# Exploring a nanobody interface with immunity protein 8

The surface covered by this nanobody was a set of β-strands bordered by loops and a bit of helix, where hydrophobic side chains lay among acidic ones. It belonged to immunity protein 8 of a polymorphic toxin system from Gammaproteobacteria.

Target sequence: MYARVKNIMSPDLDYGSFPDDPENCCVLIEVEIGPSESKGAEVFSFEVVTPAVVKSLPAPSWLRGYLLLPEFSWAGIEEAVNNLVAQCTGSDWGEVSNKLSRTLGWEFEGYEPHAT

Starting nanobody: QVQLQESGGGLVQAGGSLRLSCKASGISVSEALMTWYRQAPGKERELVALIAALGYIRTVDSVKGRFTISRDNVQNTVYLEMNNLKPEDTAVYYCNAYLTPKARRYWGQGTQVTVSS

In silico complex, binder last:
Amino acid sequence: MYARVKNIMSPDLDYGSFPDDPENCCVLIEVEIGPSESKGAEVFSFEVVTPAVVKSLPAPSWLRGYLLLPEFSWAGIEEAVNNLVAQCTGSDWGEVSNKLSRTLGWEFEGYEPHAT
Amino acid sequence: QVQLQESGGGLVQAGGSLRLSCKASGISVSEALMTWYRQAPGKERELVALIAALGYIRTVDSVKGRFTISRDNVQNTVYLEMNNLKPEDTAVYYCNAYLTPKARRYWGQGTQVTVSS
């Protein structure tokens, strides 16, 4: 099973626009990813950060759910997400989505099905 | 568990000031991307200002210089200082928290801000 990116957006920045300083920013990104052969998708997310923002962190710091780019670009985000998705294959969507969630925030992370 | 409680809204005359508060419980505001949104009647909800867990701050152009977001980690509260208020600032203001990497998002109930001319 292969996955495909169905949509990329930010709740805080219009697609195609730029933050005030593309070399010093932190932007929440949401991506809709689902099986290539179906219309369905689930929401994954991460924050794009630039080196200037990371330099101001208290150190040492553990980081997960961030994409480090030298500067903000929608093209760079799309390339990074498409490359990740291309590597996350499996027998079913459960396997694929678990692989994606190792890197991305996943809307169903930590969901525990009820016992029946 | 996680709750966000907005307060500080009300009726104010144009040119006036308000300070909104978003008190969090069940999470630390220092570990979340904290965002103020607003929604006027018949309009889409829009970003006002944010403060990332990493300390990055963004304020949208329409309120830049008038609104300031800040965070008090001891009180576990995020503030929106609103100065020189205009009738077009009239909206329900919502606090939102996003937790990386858990990808959990939480909303407050909102607080009404009404600016009379």
């Amino acid at each position: 099973m292969y996955a495909r990116v169905k949509n990329i957006m930010s709740p805080d920045l219009d697609y195609g626009s730029f933050p005030d300083d593309p070399e010093n920013c932190c932007v929440l990104i949401e991506v809709e990813i689902g099986p290539s052969e179906s219309k369905g998708a689930e929401v994954f997310s991460f924050e794009v950060v630039t080196p200037a923002v990371v330099k101001s962190l208290p150190a040492p710091s553990w980081l997960r759910g961030y994409l480090l780019l030298p500067e903000f670009s929608w093209a760079g985000i799309e390339e990074a997400v498409n490359n990740l998705v291309a590597q996350c294959t499996g027998s079913d969507w459960g396997e694929v989505s678990n692989k994606l969630s190792r890197t991305l925030g996943w809307e169903f992370e930590g969901y525990e099905p009820h016992a029946t | 568990q996680v709750q966000l409680q907005e307060s500080g809204g009300g009726l104010v005359q144009a040119g006036g000031s308000l300070r909104l508060s978003c008190k969090a419980s069940g999470i630390s505001v220092s570990e979340a991307l904290m965002t103020w949104y607003r929604q006027a009647p018949g309009k889409e909800r829009e970003l006002v200002a944010l403060i990332a867990a990493l300390g990055y701050i963004r304020t949208v152009d329409s309120v830049k210089g008038r609104f300031t977001i800040s965070r008090d980690n001891v009180q576990n509260t995020v503030y929106l200082e609103m100065n020189n208020l205009k009738p077009e600032d009239t909206a329900v203001y919502y606090c939102n928290a996003y937790l990386t990497p858990k990808a959990r998002r939480y909303w407050g109930q909102g607080t009404q801000v009404t600016v009379s001319s």

All structures, and all verdicts on whether a mutation helped, hurt or made no difference, were computed rather than measured. Each variant was made from, and compared with, the best design so far, called the template. Residues are numbered sequentially along each chain, not by an antibody scheme.

## Arginine 104 to proline

Carrying proline at CDR3 position 104, the binder was predicted to bind far worse than the starting design. Arg104 had hydrogen-bonded to the backbone of the target's Glu109, and the variant could not be placed reliably. Proline has no hydrogen-bond donor and restricts the backbone, either of which may have unsettled the loop. Arginine stayed.

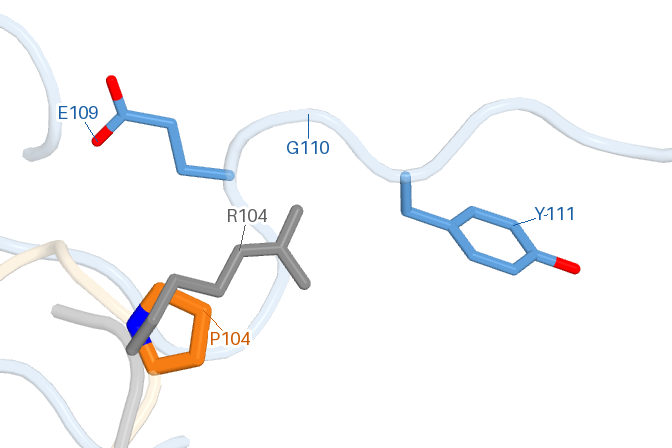
Arginine 104 (gray) to proline (orange), overlaid on the earlier design's pose, with target residues Glu109, Gly110 and Tyr111 in blue. Each close-up shows one of several predicted models, with close polar atoms joined by dashes; some don't hold up in repeat predictions, and the text doesn't count them.

## Leucine 33 to phenylalanine

This CDR1 mutation strengthened the predicted interaction. Leu33 had touched only the target's Leu28, whereas phenylalanine also reached Asp12 and Glu47, suggesting that the ring filled the space better.

Other binder residues adjusted. Tyr98 moved its hydrogen bond from the target's Ser45 to Glu30, while Thr100 gained a backbone hydrogen bond to Ser45 and left Gly65. Tyr37 lost its bond to Asp12. The variant became the template.

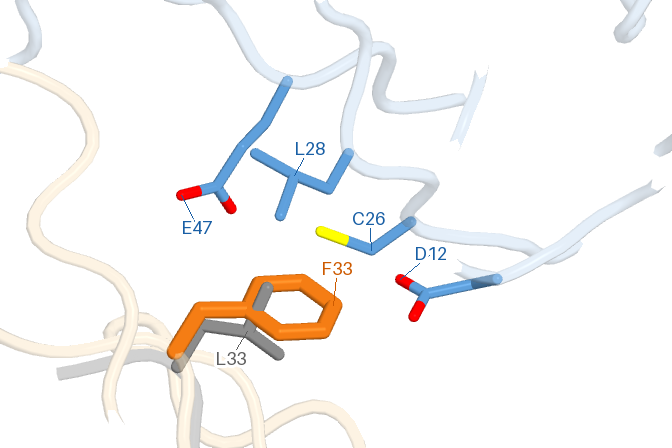
Leucine 33 to phenylalanine, with target residues Asp12, Leu28 and Glu47.

## Leucine 54 to tyrosine

With tyrosine at CDR2 position 54, the binder ended up with far worse predicted binding. Leu54 had rested against a hydrophobic patch formed by the target's Leu57, Leu63 and Tyr66. No dependable binding arrangement emerged for the variant, perhaps because a long ring with a polar tip fitted that patch poorly. Leucine was retained.

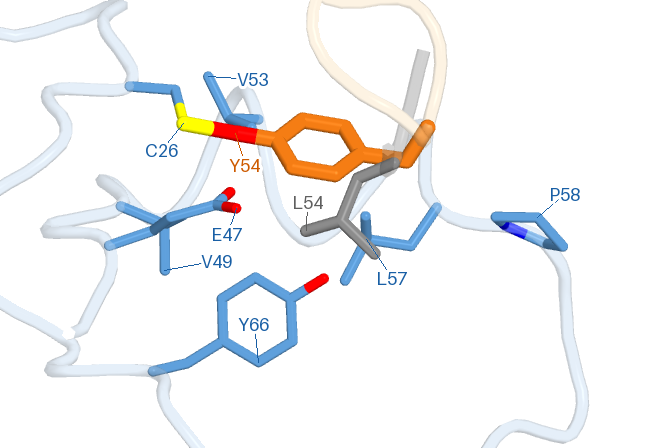
Leucine 54 to tyrosine, with target residues Val53, Leu57 and Tyr66.

## Phenylalanine 33 to tyrosine

Tyrosine at position 33 pushed predicted binding downward. The ring kept its contacts with the target's Asp12, Leu28 and Glu47 and even added a hydrogen bond to Asp12, so the contacts alone did not explain the decline. A hydroxyl must shed water on entering an interface, and the new bond may not have repaid that cost. The template kept phenylalanine.

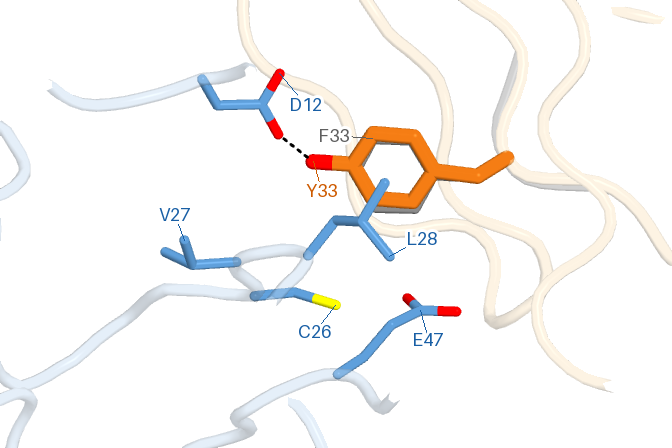
Phenylalanine 33 to tyrosine, with target residues Asp12, Leu28 and Glu47.

## Tyrosine 56 to methionine

The methionine 56 variant was expected to bind far less tightly than the template. In CDR2, Tyr56 had lain against the target's Cys25, Cys26 and Val53, and without it the modelled complex became uncertain. Methionine is hydrophobic too, but its flexible chain probably could not stand in for a broad, rigid ring. It was discarded.

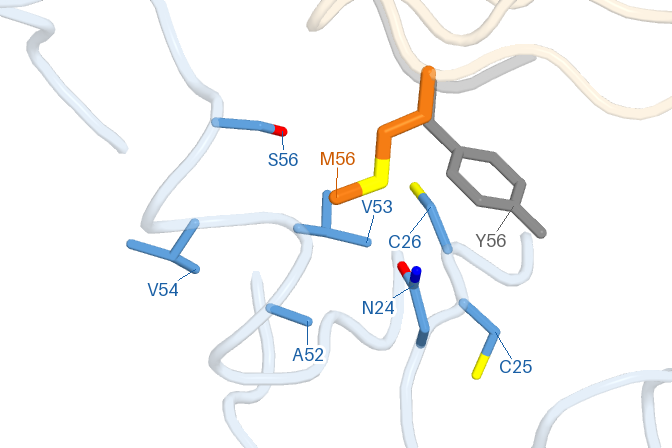
Tyrosine 56 to methionine, superimposed on the earlier pose, with target residues Cys25, Cys26 and Val53.

## Leucine 50 to histidine

With histidine at CDR2 position 50, the binder was predicted to bind far worse. Leu50 had leaned on the target's Asp12, while the variant found no convincing placement. Histidine may seem a natural partner for aspartate, but it is mostly uncharged at neutral pH, and its compact polar ring may have lacked suitable partners here. Leu50 stayed in the template.

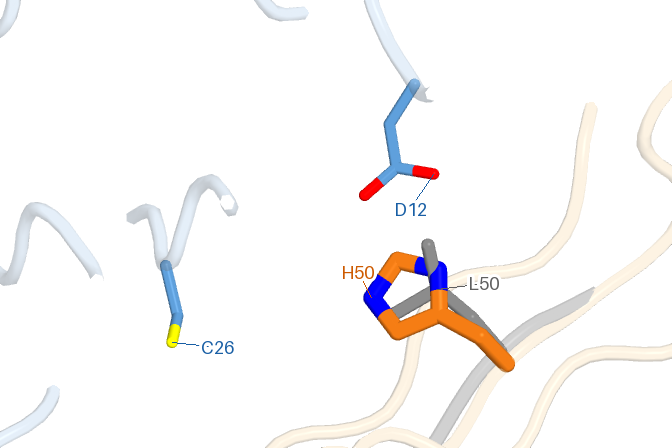
Leucine 50 to histidine, laid onto the earlier pose, with target residues Asp12 and Cys26.

## Arginine 58 to histidine

This CDR2 mutation left the predicted interaction about as strong as before. Arg58 had hydrogen-bonded to the backbone of the target's Asp12, whereas histidine touched Asp20 instead. Meanwhile, the binder's Tyr37 recovered its hydrogen bond to Asp12, and Phe33 lost contact with that residue. The exchanges apparently balanced, and the template was unchanged.

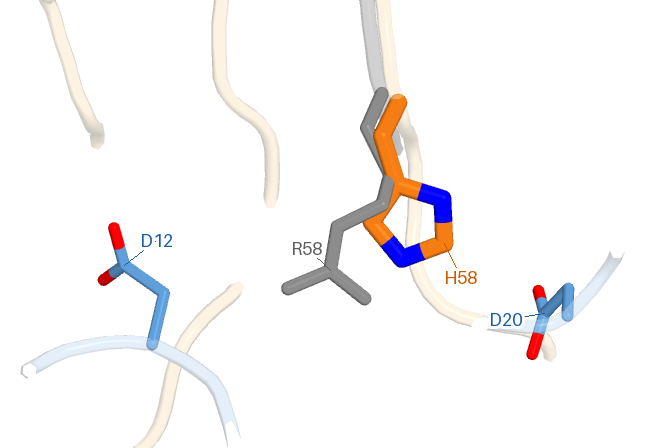
Arginine 58 to histidine, with target residues Asp12 and Asp20.

## Leucine 54 to arginine

Given arginine at position 54, the binder ended up far weaker in the prediction. Leucine's contacts with the target's Leu57, Leu63 and Tyr66 gave way to a complex that could not be modelled with confidence. Arginine, like tyrosine, is longer and more polar than leucine, so both results suggested a site suited to a compact hydrocarbon. Leucine again remained.

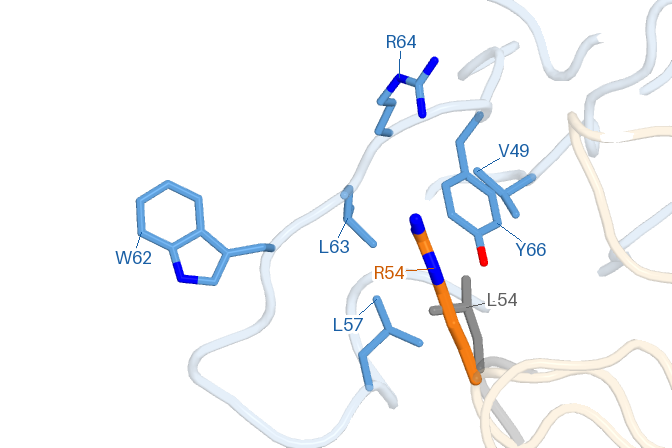
Leucine 54 to arginine, overlaid on the earlier pose, with target residues Leu57, Leu63 and Tyr66.

## Phenylalanine 33 to threonine

Threonine at position 33 sent predicted binding sharply downward. Phenylalanine had spanned the target's Asp12, Leu28 and Glu47, while the threonine variant had no reliable fit. A short, polar side chain probably left Leu28 poorly covered. Together with the leucine and tyrosine results, this pointed to a need for nonpolar bulk, and Phe33 was kept.

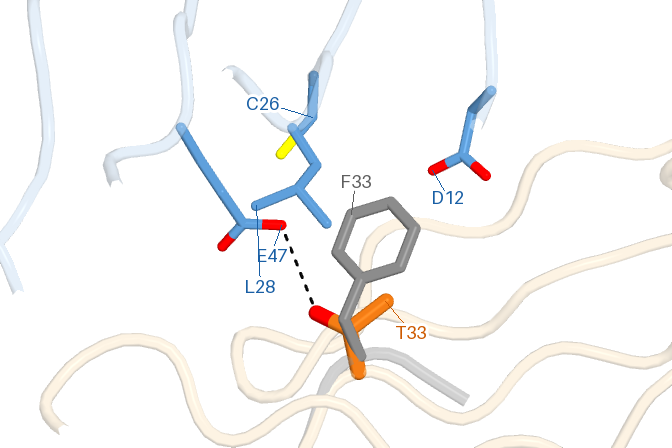
Phenylalanine 33 to threonine, with target residues Asp12, Leu28 and Glu47.

## Alanine 103 to tryptophan

The tryptophan 103 variant was predicted to bind far less tightly than the template. In CDR3, Ala103 had nestled against the target's Val43, Phe44, Trp106 and Glu107. When so small a residue is already closely surrounded, there is likely little room for an indole ring. The variant's position on the target was unresolved, and alanine stayed.

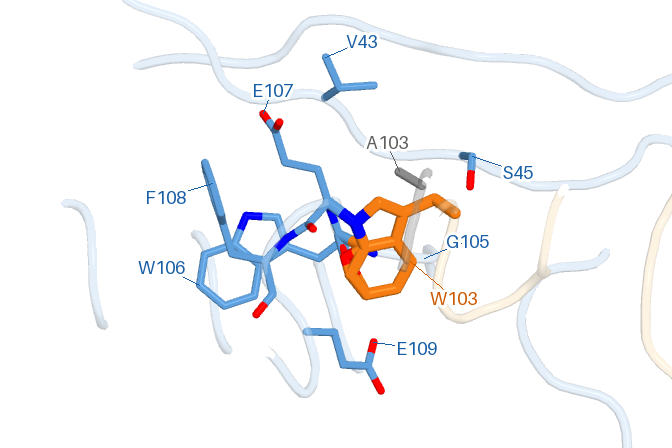
Alanine 103 to tryptophan, with target residues Val43, Trp106 and Glu107.

## Proline 101 to leucine

Carrying leucine at CDR3 position 101, the binder was predicted to bind better. In the template, Pro101 had made a backbone-to-backbone hydrogen bond with the target's Trp106. Leucine preserved it and also reached Arg64, plausibly lying along the hydrocarbon part of that side chain.

Elsewhere, the binder's Thr100 settled against the target's Glu47, and Tyr37 regained its hydrogen bond to Asp12, although Phe33 and Leu47 lost touch with that aspartate. This variant became the template.

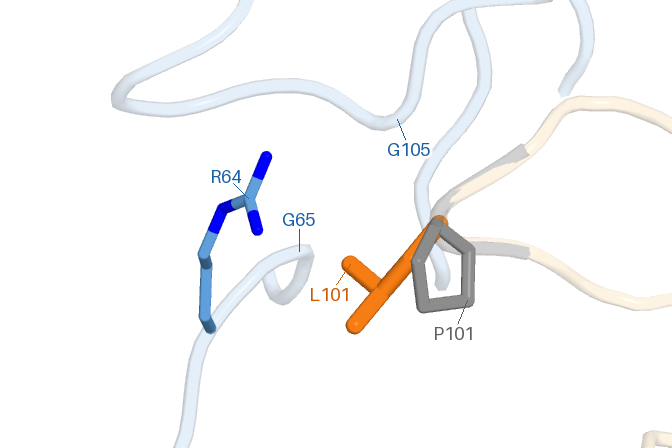
Proline 101 to leucine, with target residues Arg64, Gly65 and Gly105.

## Lysine 102 to isoleucine

This CDR3 mutation made little difference to the predicted interaction. Lysine and isoleucine both touched the target's Glu109, suggesting that the positive charge had contributed little. At the target's Asp12, the binder's Phe33 regained contact as Tyr37 lost its hydrogen bond. Isoleucine was not carried forward.

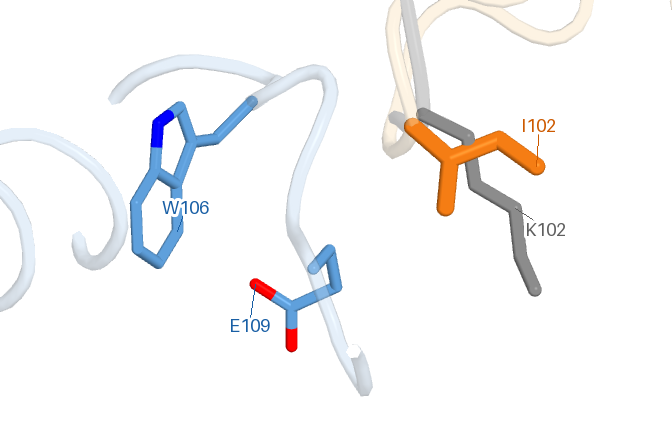
Lysine 102 to isoleucine, with target residues Trp106 and Glu109.

## Leucine 50 to tyrosine

With tyrosine at position 50, the binder ended up binding better in the prediction. Tyrosine kept leucine's contact with the target's Asp12 and added a hydrogen bond to the backbone of Cys26. The binder's Leu47 also returned to Asp12, and Tyr56 gained contact with the target's Asn24, including a hydrogen bond to its backbone.

Since histidine had fared poorly here, a ring alone was evidently not enough. Tyrosine's greater reach probably let its polar group find a partner. The variant became the template.

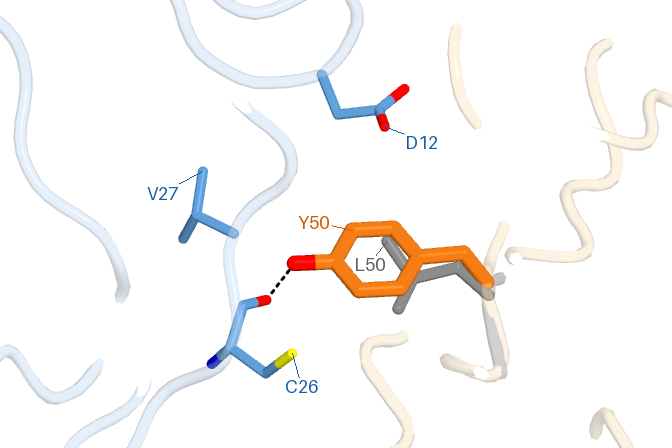
Leucine 50 to tyrosine, with target residues Asp12, Cys26 and Val27.

## Tyrosine 98 to isoleucine

Isoleucine at CDR3 position 98 drove predicted binding far downward. Tyr98 had covered the target's Leu28, Glu30 and Ser45 and hydrogen-bonded to Glu30. Isoleucine touched only Leu28. It supplied hydrophobic surface but apparently lacked the length and hydroxyl to engage the polar neighbors, so tyrosine was retained.

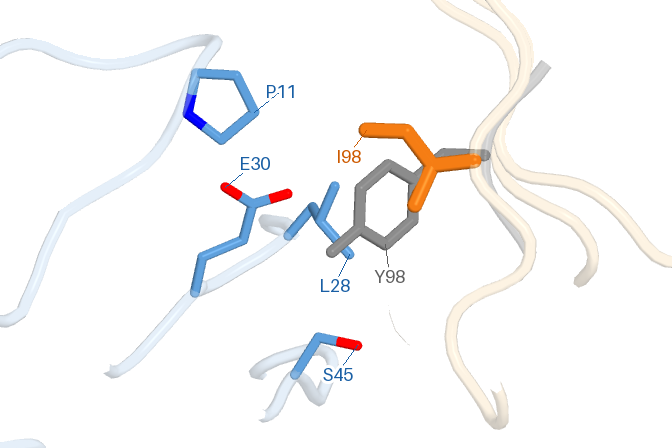
Tyrosine 98 to isoleucine, with target residues Leu28, Glu30 and Ser45.

## Leucine 101 to serine

The serine 101 variant was expected to bind less tightly than the template. The backbone hydrogen bond with the target's Trp106 survived, but leucine's contact with Arg64 disappeared, as did the packing of the binder's Thr100 against the target's Glu47. Serine was probably too short or too polar, and it was not adopted.

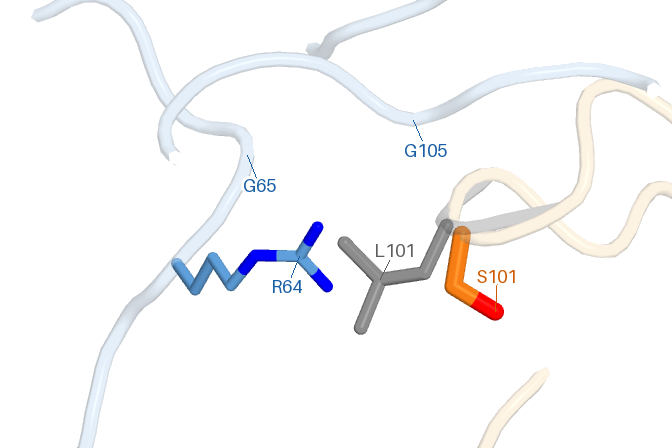
Leucine 101 to serine, with target residues Arg64, Gly65 and Gly105.

## Leucine 101 to valine

With valine at position 101, the binder was predicted to bind worse. Like serine, valine kept the backbone bond to the target's Trp106 but missed Arg64, and the binder's Thr100 again lost its packing against Glu47. Because valine is nonpolar, the shortcoming it shared with serine and proline seemed to be reach. Leu101 stayed.

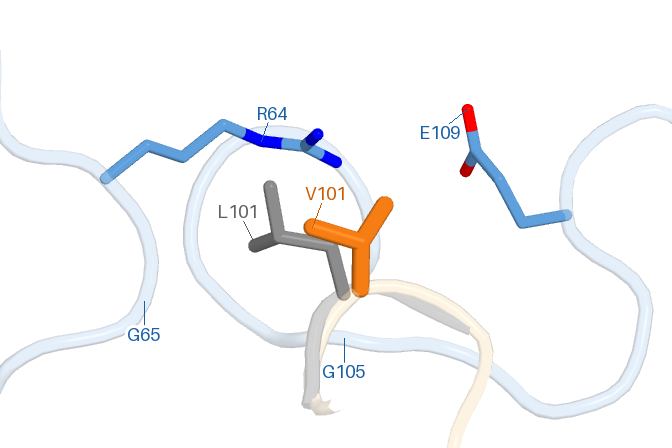
Leucine 101 to valine, with target residues Arg64, Gly65 and Glu109.

## Alanine 103 to proline

This mutation weakened the predicted interaction. Proline kept alanine's contacts with the target's Val43, Trp106 and Glu107 and added Phe44, Ser45 and Gly105. However, the binder's neighboring Arg104 lost the hydrogen bond it now made to the backbone of the target's Glu107. As with tryptophan, extra bulk may have crowded the site, and proline may also have strained the loop. Alanine was kept.

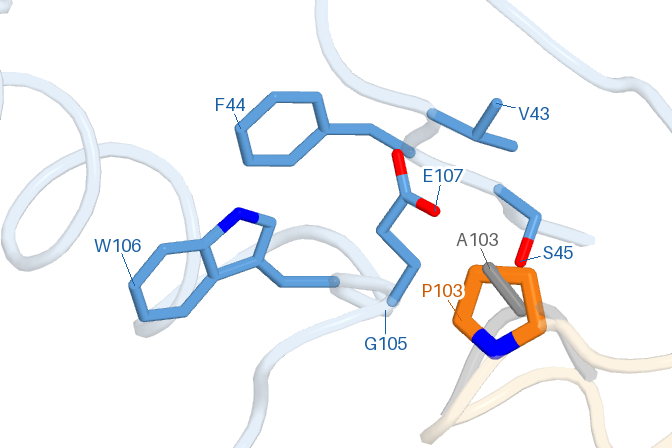
Alanine 103 to proline, with target residues Val43, Phe44, Trp106 and Glu107.

## The final design

The best design overall combined leucine 33 to phenylalanine, proline 101 to leucine and leucine 50 to tyrosine. It was predicted to bind far better than the starting nanobody, with a confidently modelled interface.

Final nanobody: QVQLQESGGGLVQAGGSLRLSCKASGISVSEAFMTWYRQAPGKERELVAYIAALGYIRTVDSVKGRFTISRDNVQNTVYLEMNNLKPEDTAVYYCNAYLTLKARRYWGQGTQVTVSS

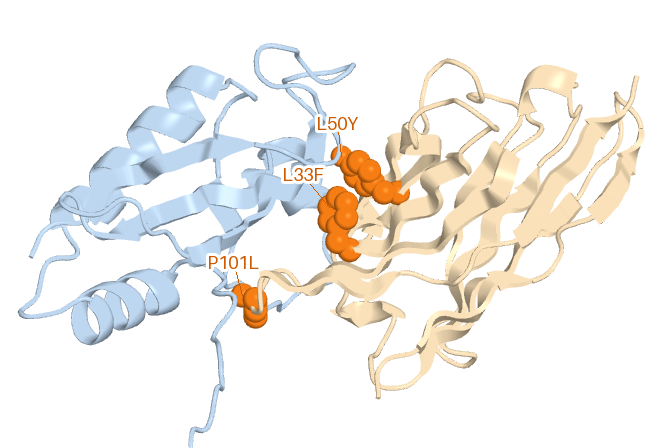
The final complex, with the target in pale blue, the binder in pale orange and side chains that differ from the start as orange spheres.

## What this target wants from a binder

The predictions favored aromatic side chains over the target's strands, each matched to its surroundings. At binder position 33, this meant phenylalanine against Leu28 and Glu47. Tyrosine was preferred at 98, bonding to the target's Glu30, and at 50 and 56, bonding to the backbones of Cys26 and Asn24.

Leucine was favored at binder position 54, against the target's Leu57 and Tyr66, and at 101, where it reached Arg64. CDR3 did best with a small alanine at 103 and with arginine kept at 104. Positions 58 and 102 each tolerated the replacement tried. The binder's Lys64 and Arg105 formed salt bridges with the target's Asp20 and Glu30, though their importance went untested.

The predictions argued against shortening the side chains at 33, 98 and 101, long polar residues at 54, histidine at 50, methionine at 56, bulk at 103, and proline at 103 or 104. Tyrosine at 33 and proline at 103 showed that an extra hydrogen bond or wider contact could still accompany weaker predicted binding.